Researcher: The target is a lactoylglutathione lyase family protein from Methanolobus.

Target sequence: MATFVHIDIPTDNLERSKKFYSELFGWTFEKPFPDMEYYIFATKDLEGNEGIAGGMGNREEPGQSVTNFIEVPSLDEYIKKIKAAGGKVSEPMPVPGMGYLSMCEDTEGNGFGIWEGNPDAK

Starting minibinder: MKEKEIRKIARQVASMIIRQAYLAYKKAKKENPNAKMYLKIRFYRKGGYSIYEIEISLDGGRVVGLYRLVFSDEEEKLYVELRR

Here is the predicted structure of the unmutated complex.
Amino acid sequence: MATFVHIDIPTDNLERSKKFYSELFGWTFEKPFPDMEYYIFATKDLEGNEGIAGGMGNREEPGQSVTNFIEVPSLDEYIKKIKAAGGKVSEPMPVPGMGYLSMCEDTEGNGFGIWEGNPDAK
Amino acid sequence: MKEKEIRKIARQVASMIIRQAYLAYKKAKKENPNAKMYLKIRFYRKGGYSIYEIEISLDGGRVVGLYRLVFSDEEEKLYVELRR
Repeated sequence: MATFVHIDIPTDNLERSKKFYSELFGWTFEKPFPDMEYYIFATKDLEGNEGIAGGMGNREEPGQSVTNFIEVPSLDEYIKKIKAAGGKVSEPMPVPGMGYLSMCEDTEGNGFGIWEGNPDAK
Repeated sequence: MKEKEIRKIARQVASMIIRQAYLAYKKAKKENPNAKMYLKIRFYRKGGYSIYEIEISLDGGRVVGLYRLVFSDEEEKLYVELRR
């Protein structure tokens, strides 16, 4: 069974978006790169356990929307499964030392990502 | 595929790379509380390719990741390359 591991939220005003989510939902934000307009955010579920985390950064174009990332046990296997199910998927993109990534579209044209964590990725 | 679509895909891919770099940074910070992380991004076009270069380093100049996101106009594919 696979679930979300990361959510990328684009914004047109970082401080406005940060305020919105933090005040309404209690999300916490860190700016780990002093020279970059980008936040890492964390969430908690209603029991106080760690929820799904993500990043928030400037929108690159007007149509850019939220992108969800699903962690899968095998990228190669899921590339085949997604294609067979009518989705679209990029070639595996190795992220050396971290894992493998592929960008996808579901049957409805919604973009999402799949990720296989692998510290030996080359 | 148009430049705007390329930029959107590159942004989405970069967010996962940034997440992984952030996790590595937190690990490094446990070993050195004064560690800082730096990100350099360059975009350029070369011979039918659109290229984003992402360099991630820690204090002292140690490169922890040097990635090139390459999009081929002809193949309409995005590749991630490690430089070095």

Every structure and outcome here comes from computation, not from experimental measurement.

What does M37F do in the binder's first strand?

Modeller: It makes no appreciable predicted difference. Neither version settles into a reliable position on the target, so there are no contacts to compare. The starting design remains the baseline.

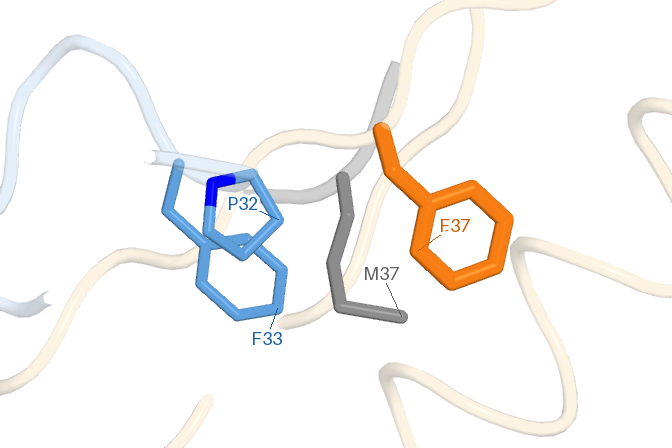
M37F near target P32 and F33, with the old side chain in gray, the new one in orange and target residues in blue. In every panel, a dashed line is a polar contact in that particular model; some don't hold up in repeat predictions, and the text doesn't count them.

Researcher: What about L66I, in the third strand?

Modeller: That is a predicted gain, and it becomes the baseline. The binder now has a credible placement, although I66 has no lasting contact with the target. Isoleucine branches close to the backbone and suits strands, so it may help indirectly by supporting the binder's fold.

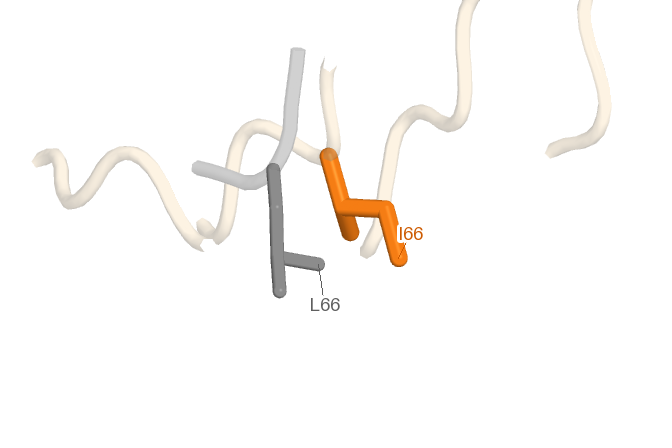
L66I, with no target residue near enough to be drawn.

Researcher: And Y67F, next door?

Modeller: A large predicted loss. Binder Y67 lies against target V95, P96 and M98 and hydrogen-bonds to the backbone of P96. Phenylalanine keeps the ring but lacks the hydroxyl, and the binder's placement becomes uncertain again. That hydrogen bond probably helps fix it against this otherwise greasy patch.

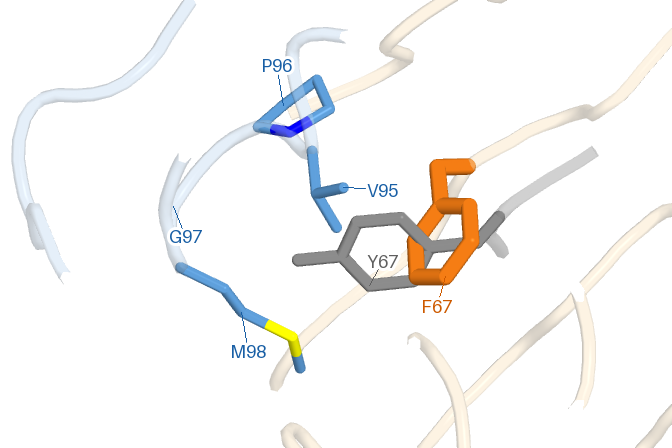
Y67F, laid onto the earlier design's pose, with target V95, P96, G97 and M98.

Researcher: How does A14K+A24Q fare, in the first helix?

Modeller: The pair gives a predicted gain and is carried forward. Neither alanine holds a contact, nor does Q24, but K14 forms a salt bridge with target E60. Binder R11 trades its bridge to D8 for bridges to E60 and E61 and meets Q64, while R7 lets go of E60 and K8 of Q64. Positive charge plausibly suits this acidic loop, though neither swap is tested alone.

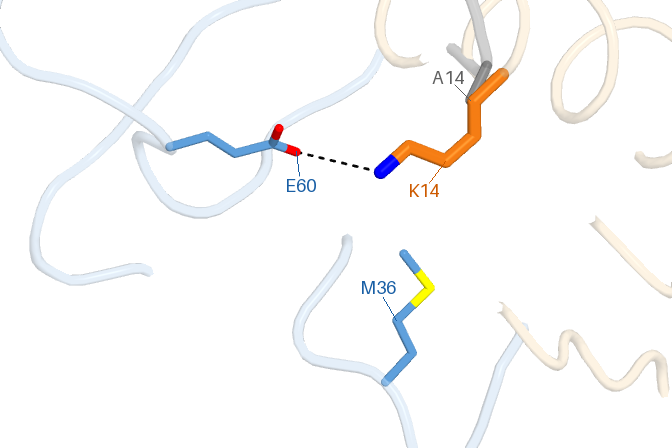
A14K with target M36 and E60.

Researcher: What happens with Q12A, in the same helix?

Modeller: Another predicted gain, so A12 joins the baseline. Glutamine touches target F69 and M103, and alanine touches both plus L101. Binder K8 and I9 now reach M103 and V13 reaches L101, although a few contacts go, including that of binder M16 with L101. I infer that a small side chain lets the helix settle more snugly on this hydrophobic surface.

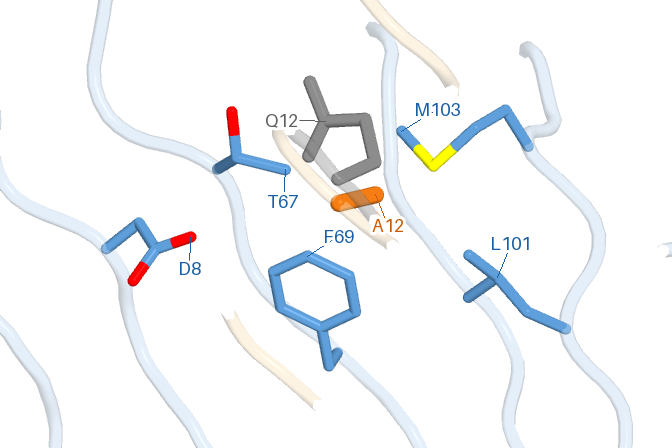
Q12A with target D8, T67, F69, L101 and M103.

Researcher: And M16G, one turn along?

Modeller: The predicted loss is large. Binder M16 rests against target H6, F69 and W115, whereas glycine only grazes M98. Contacts shift along the helix, with A12 leaving M103 and V13 leaving L101. Removing the methionine probably leaves a gap among those rings, and glycine also tends to loosen a helix.

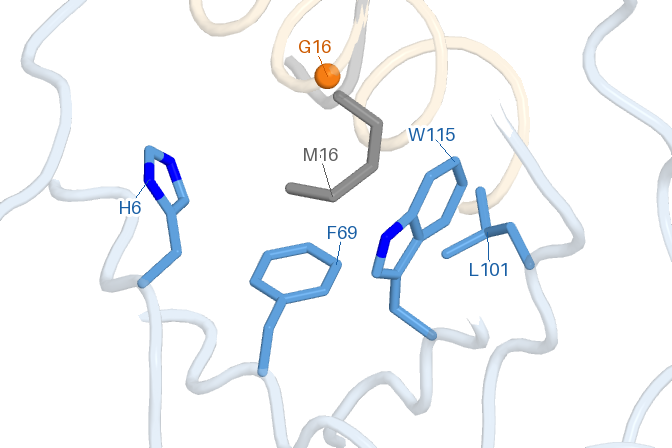
M16G with target H6, F69, L101 and W115.

Researcher: What does Y25K do, farther down the helix?

Modeller: The prediction is essentially unchanged. Tyrosine only brushes target E30, while lysine forms a salt bridge with it. An exposed charge pair may earn little because water already satisfies both partners. The baseline keeps Y25.

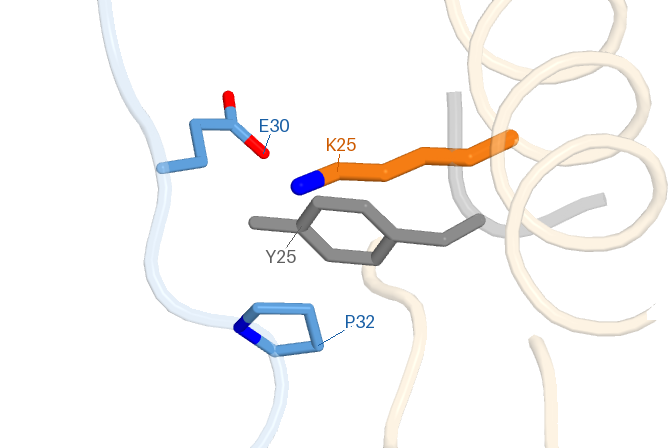
Y25K with target E30 and P32.

Researcher: How about A12L+Q20E?

Modeller: Together they bring a predicted loss. Binder L12 keeps target F69 and M103 but exchanges L101 for T67. E20 keeps the glutamine's contact with M98 and adds W115. Leucine may be too bulky, or a negative charge may be unwelcome beside those hydrophobic residues, and this variant cannot separate the two.

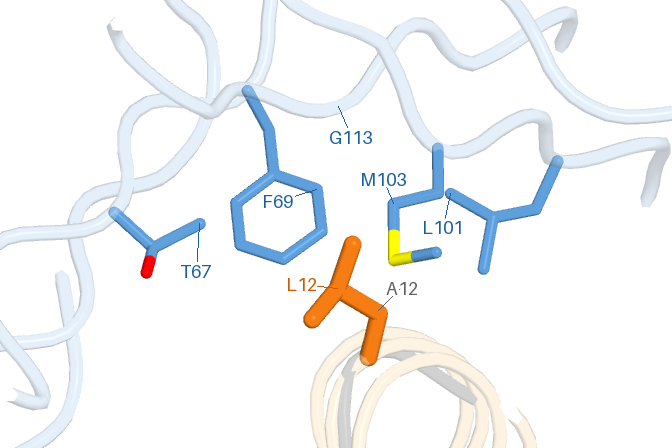
A12L with target T67, F69, L101, M103 and G113.

Researcher: And M16I+K29L+M37F?

Modeller: That combination is a predicted loss. Binder I16 still meets target F69 and W115, but touches L101 in place of H6. Position 29 stays clear of the interface, and position 37 touches F33 either way. Branched isoleucine might fit less well than flexible methionine, but any of the swaps could be responsible.

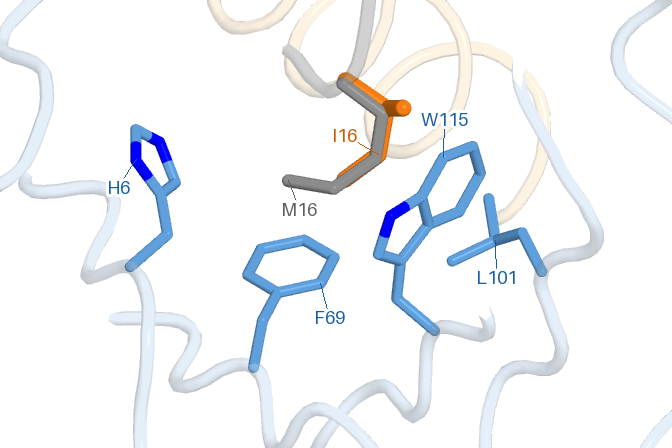
M16I with target H6, F69, L101 and W115.

Researcher: What comes of E5K+I17Y+L82Q?

Modeller: A large predicted loss. Binder position 5 gives up a faint contact with target S90, and Y17 meets V95 and M98 just as isoleucine does. Q82, in the fourth strand, loses the leucine's contact with P96. Binder Y67 also loses V95 and its hydrogen bond to P96, the bond that Y67F removes. Disturbing this patch is a likely cause, though no single swap can be blamed.

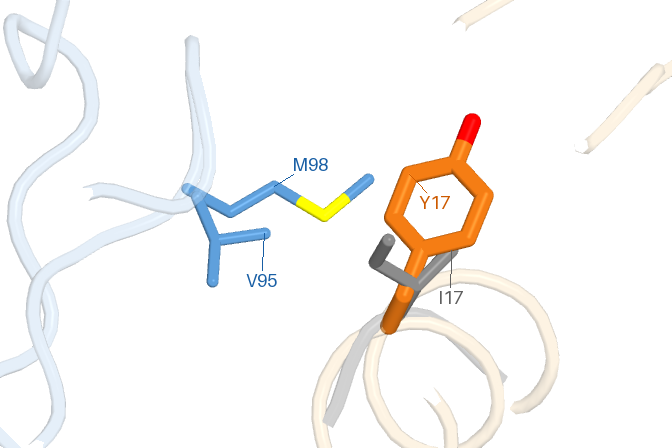
I17Y with target V95 and M98.

Researcher: What about R19P, within the helix?

Modeller: Here too the predicted loss is large. Binder R19 lies along target V5 and H6, while proline merely skims I40. Farther away, binder K8 and I9 lose M103, and V13 loses L101. Proline cannot donate the backbone hydrogen bond a helix needs, so it probably distorts the main binding element.

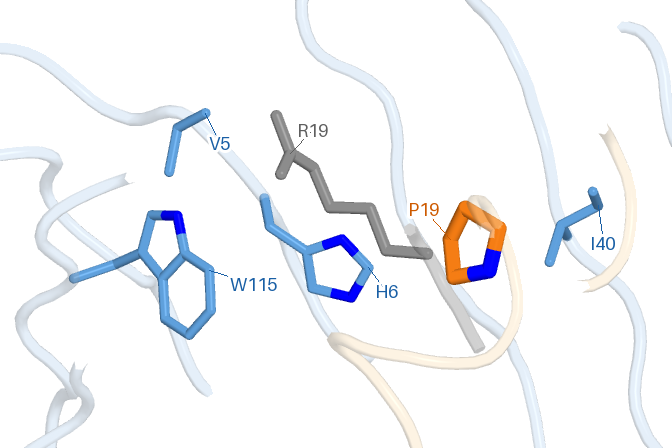
R19P with target V5, H6, I40 and W115.

Researcher: And Y79I, in the fourth strand?

Modeller: It comes out as a predicted loss. Tyrosine has only a glancing contact with target M93, and isoleucine has none that persists. Binder I9 and V80 even pick up M93 and V95, respectively, so the contacts do not explain this result.

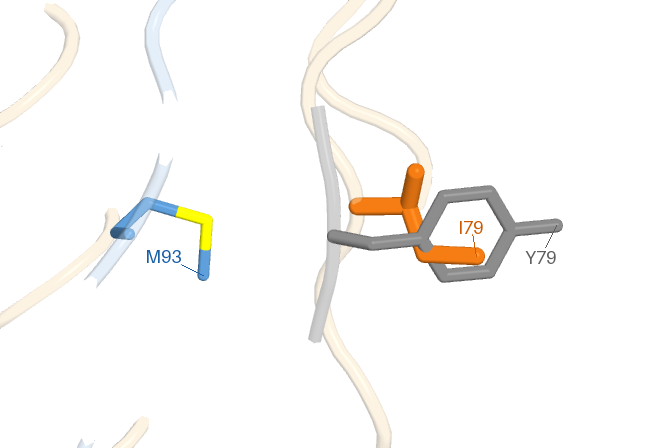
Y79I with target M93.

Researcher: How does R19Q compare with the baseline?

Modeller: It shows a predicted loss, milder than with proline. Glutamine keeps target H6 but not V5. Binder S15 gains a hydrogen bond to H6, while A12 loses L101. Glutamine is comfortable in a helix, so a subtler change in packing may be the cause.

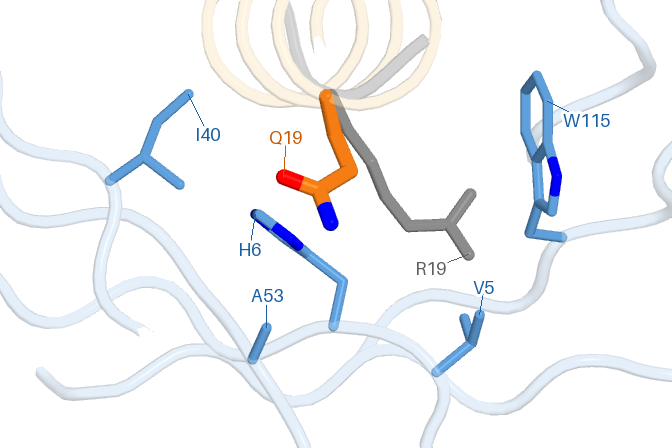
R19Q with target V5, H6, I40, A53 and W115.

Researcher: What does A12Y give?

Modeller: A predicted loss. Tyrosine keeps target F69 and M103 and spreads to T67, F112 and G113, but loses L101. Binder R11 also loses its salt bridge with E60. The ring touches more of the target, yet it probably props the helix out of its preferred position.

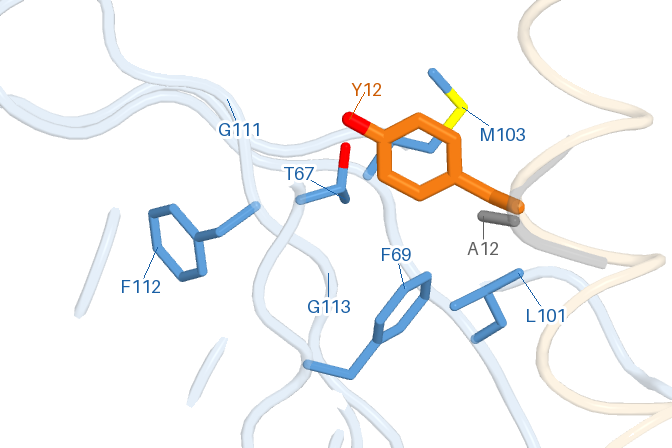
A12Y with target T67, F69, L101, M103, G111, F112 and G113.

Researcher: And A12M?

Modeller: Methionine also yields a predicted loss. It keeps all of alanine's partners, target F69, L101 and M103, and adds T67, while binder I9 loses M103. Losing L101 therefore cannot be the general explanation at this position. Size is the better inference, since glutamine, tyrosine and methionine each trail alanine, as does the variant containing leucine.

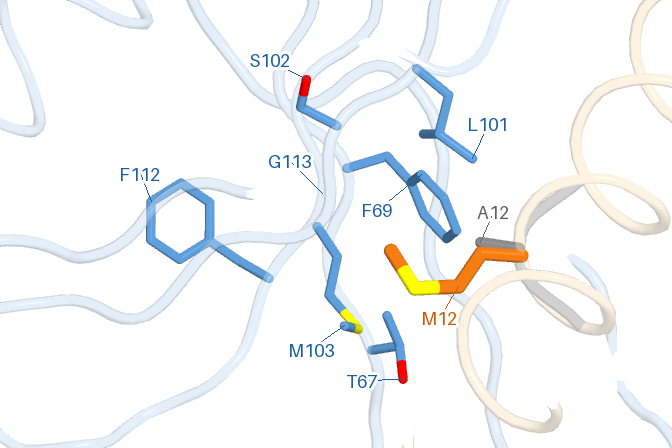
A12M with target T67, F69, L101, S102, M103, F112 and G113.

Researcher: What happens with I9M+I18K+R19L?

Modeller: They produce a predicted gain and form the new baseline. Binder I9 touches only target M103, whereas M9 also reaches M93, L101 and S102. K18 keeps F33 and Y38 but drops M36, and L19 keeps H6 but drops V5, so V5 is evidently dispensable in this combination. Elsewhere binder S15 gains F69 and M16 regains L101, while the salt bridges from R11 to E60 and K26 to E50 disappear. The broader hydrophobic reach of M9 is an appealing explanation, but no variant isolates it.

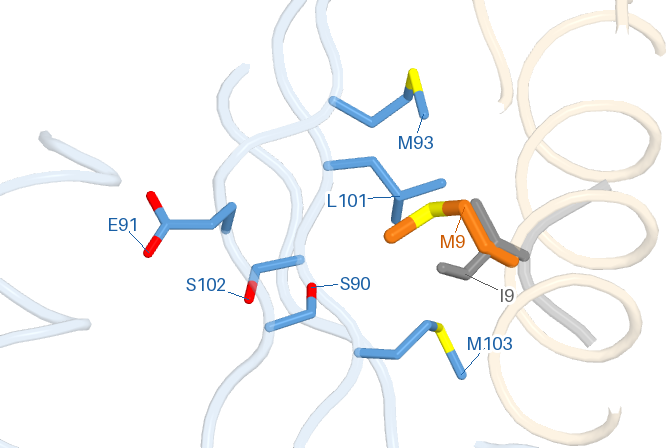
I9M with target S90, E91, M93, L101, S102 and M103.

Researcher: And K18L+Y25L+M37F?

Modeller: The result is a predicted loss. Binder L18 adds target M36 to F33 and Y38, but binder L39 and I41 both lose M36, and Y67 loses V95. In this baseline Y25 hydrogen-bonds to E30 and touches P32, and leucine keeps only P32. Position 37 meets F33 as before. The missing hydrogen bond or the rearrangement around M36 could each contribute.

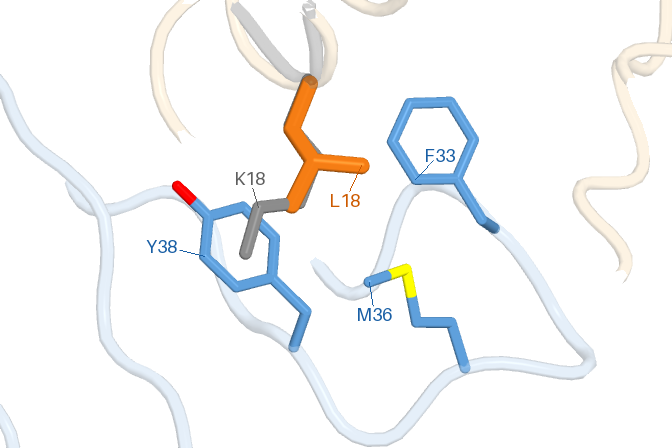
K18L with target F33, M36 and Y38.

Researcher: Which design is best overall?

Modeller: The one carrying I9M+Q12A+A14K+I18K+R19L+A24Q+L66I. It is a large predicted gain over the start, and its interface is modelled with confidence.

Final sequence: MKEKEIRKMARAVKSMIKLQAYLQYKKAKKENPNAKMYLKIRFYRKGGYSIYEIEISLDGGRVVGIYRLVFSDEEEKLYVELRR

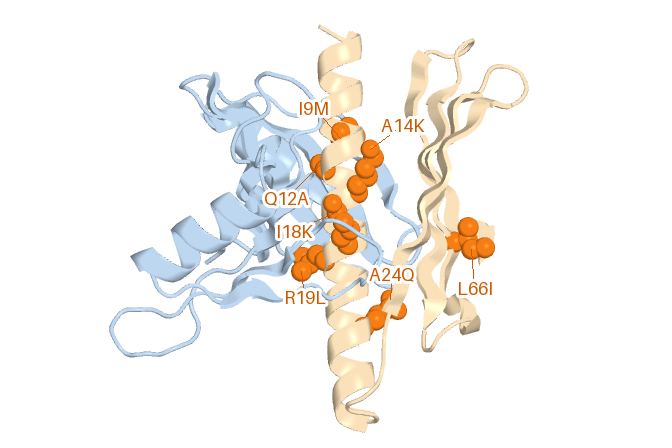
The whole final complex, with the target in pale blue, the binder in pale orange and side chains that differ from the start as orange spheres.

Researcher: So what does this target want from a binder?

Modeller: The predictions favor an unbroken helix laid across the hydrophobic surface around target F69, L101, M103 and W115. Binder position 12 does best small, as alanine. Position 16 favors a substantial hydrophobic side chain, with methionine reaching H6, F69, L101 and W115. Binder M9 and V13 extend this patch, and L19 covers H6, though the evidence for M9 and L19 comes only from a combined variant.

On one flank, the predictions favor tyrosine at binder position 67, its hydroxyl bonded to the backbone of target P96. Hydrophobic binder residues I17, V80 and L82 help cover the stretch from V95 to M98. On the other, binder K18, M37, L39 and I41 gather around target F33 and M36, while Y22 and Y25 hydrogen-bond to E30. Positive side chains at binder positions 7, 11 and 14 complement the acidic E60 and E61.

The predictions argue against bulk at position 12, glycine at 16, proline or glutamine at 19, and removing the hydroxyl at 67. They also caution against judging a swap by its new contacts alone, since an added salt bridge can change little and a larger side chain can touch more yet fare worse. Even positions with little or no target contact matter, with isoleucine favored over leucine at 66 and tyrosine over isoleucine at 79.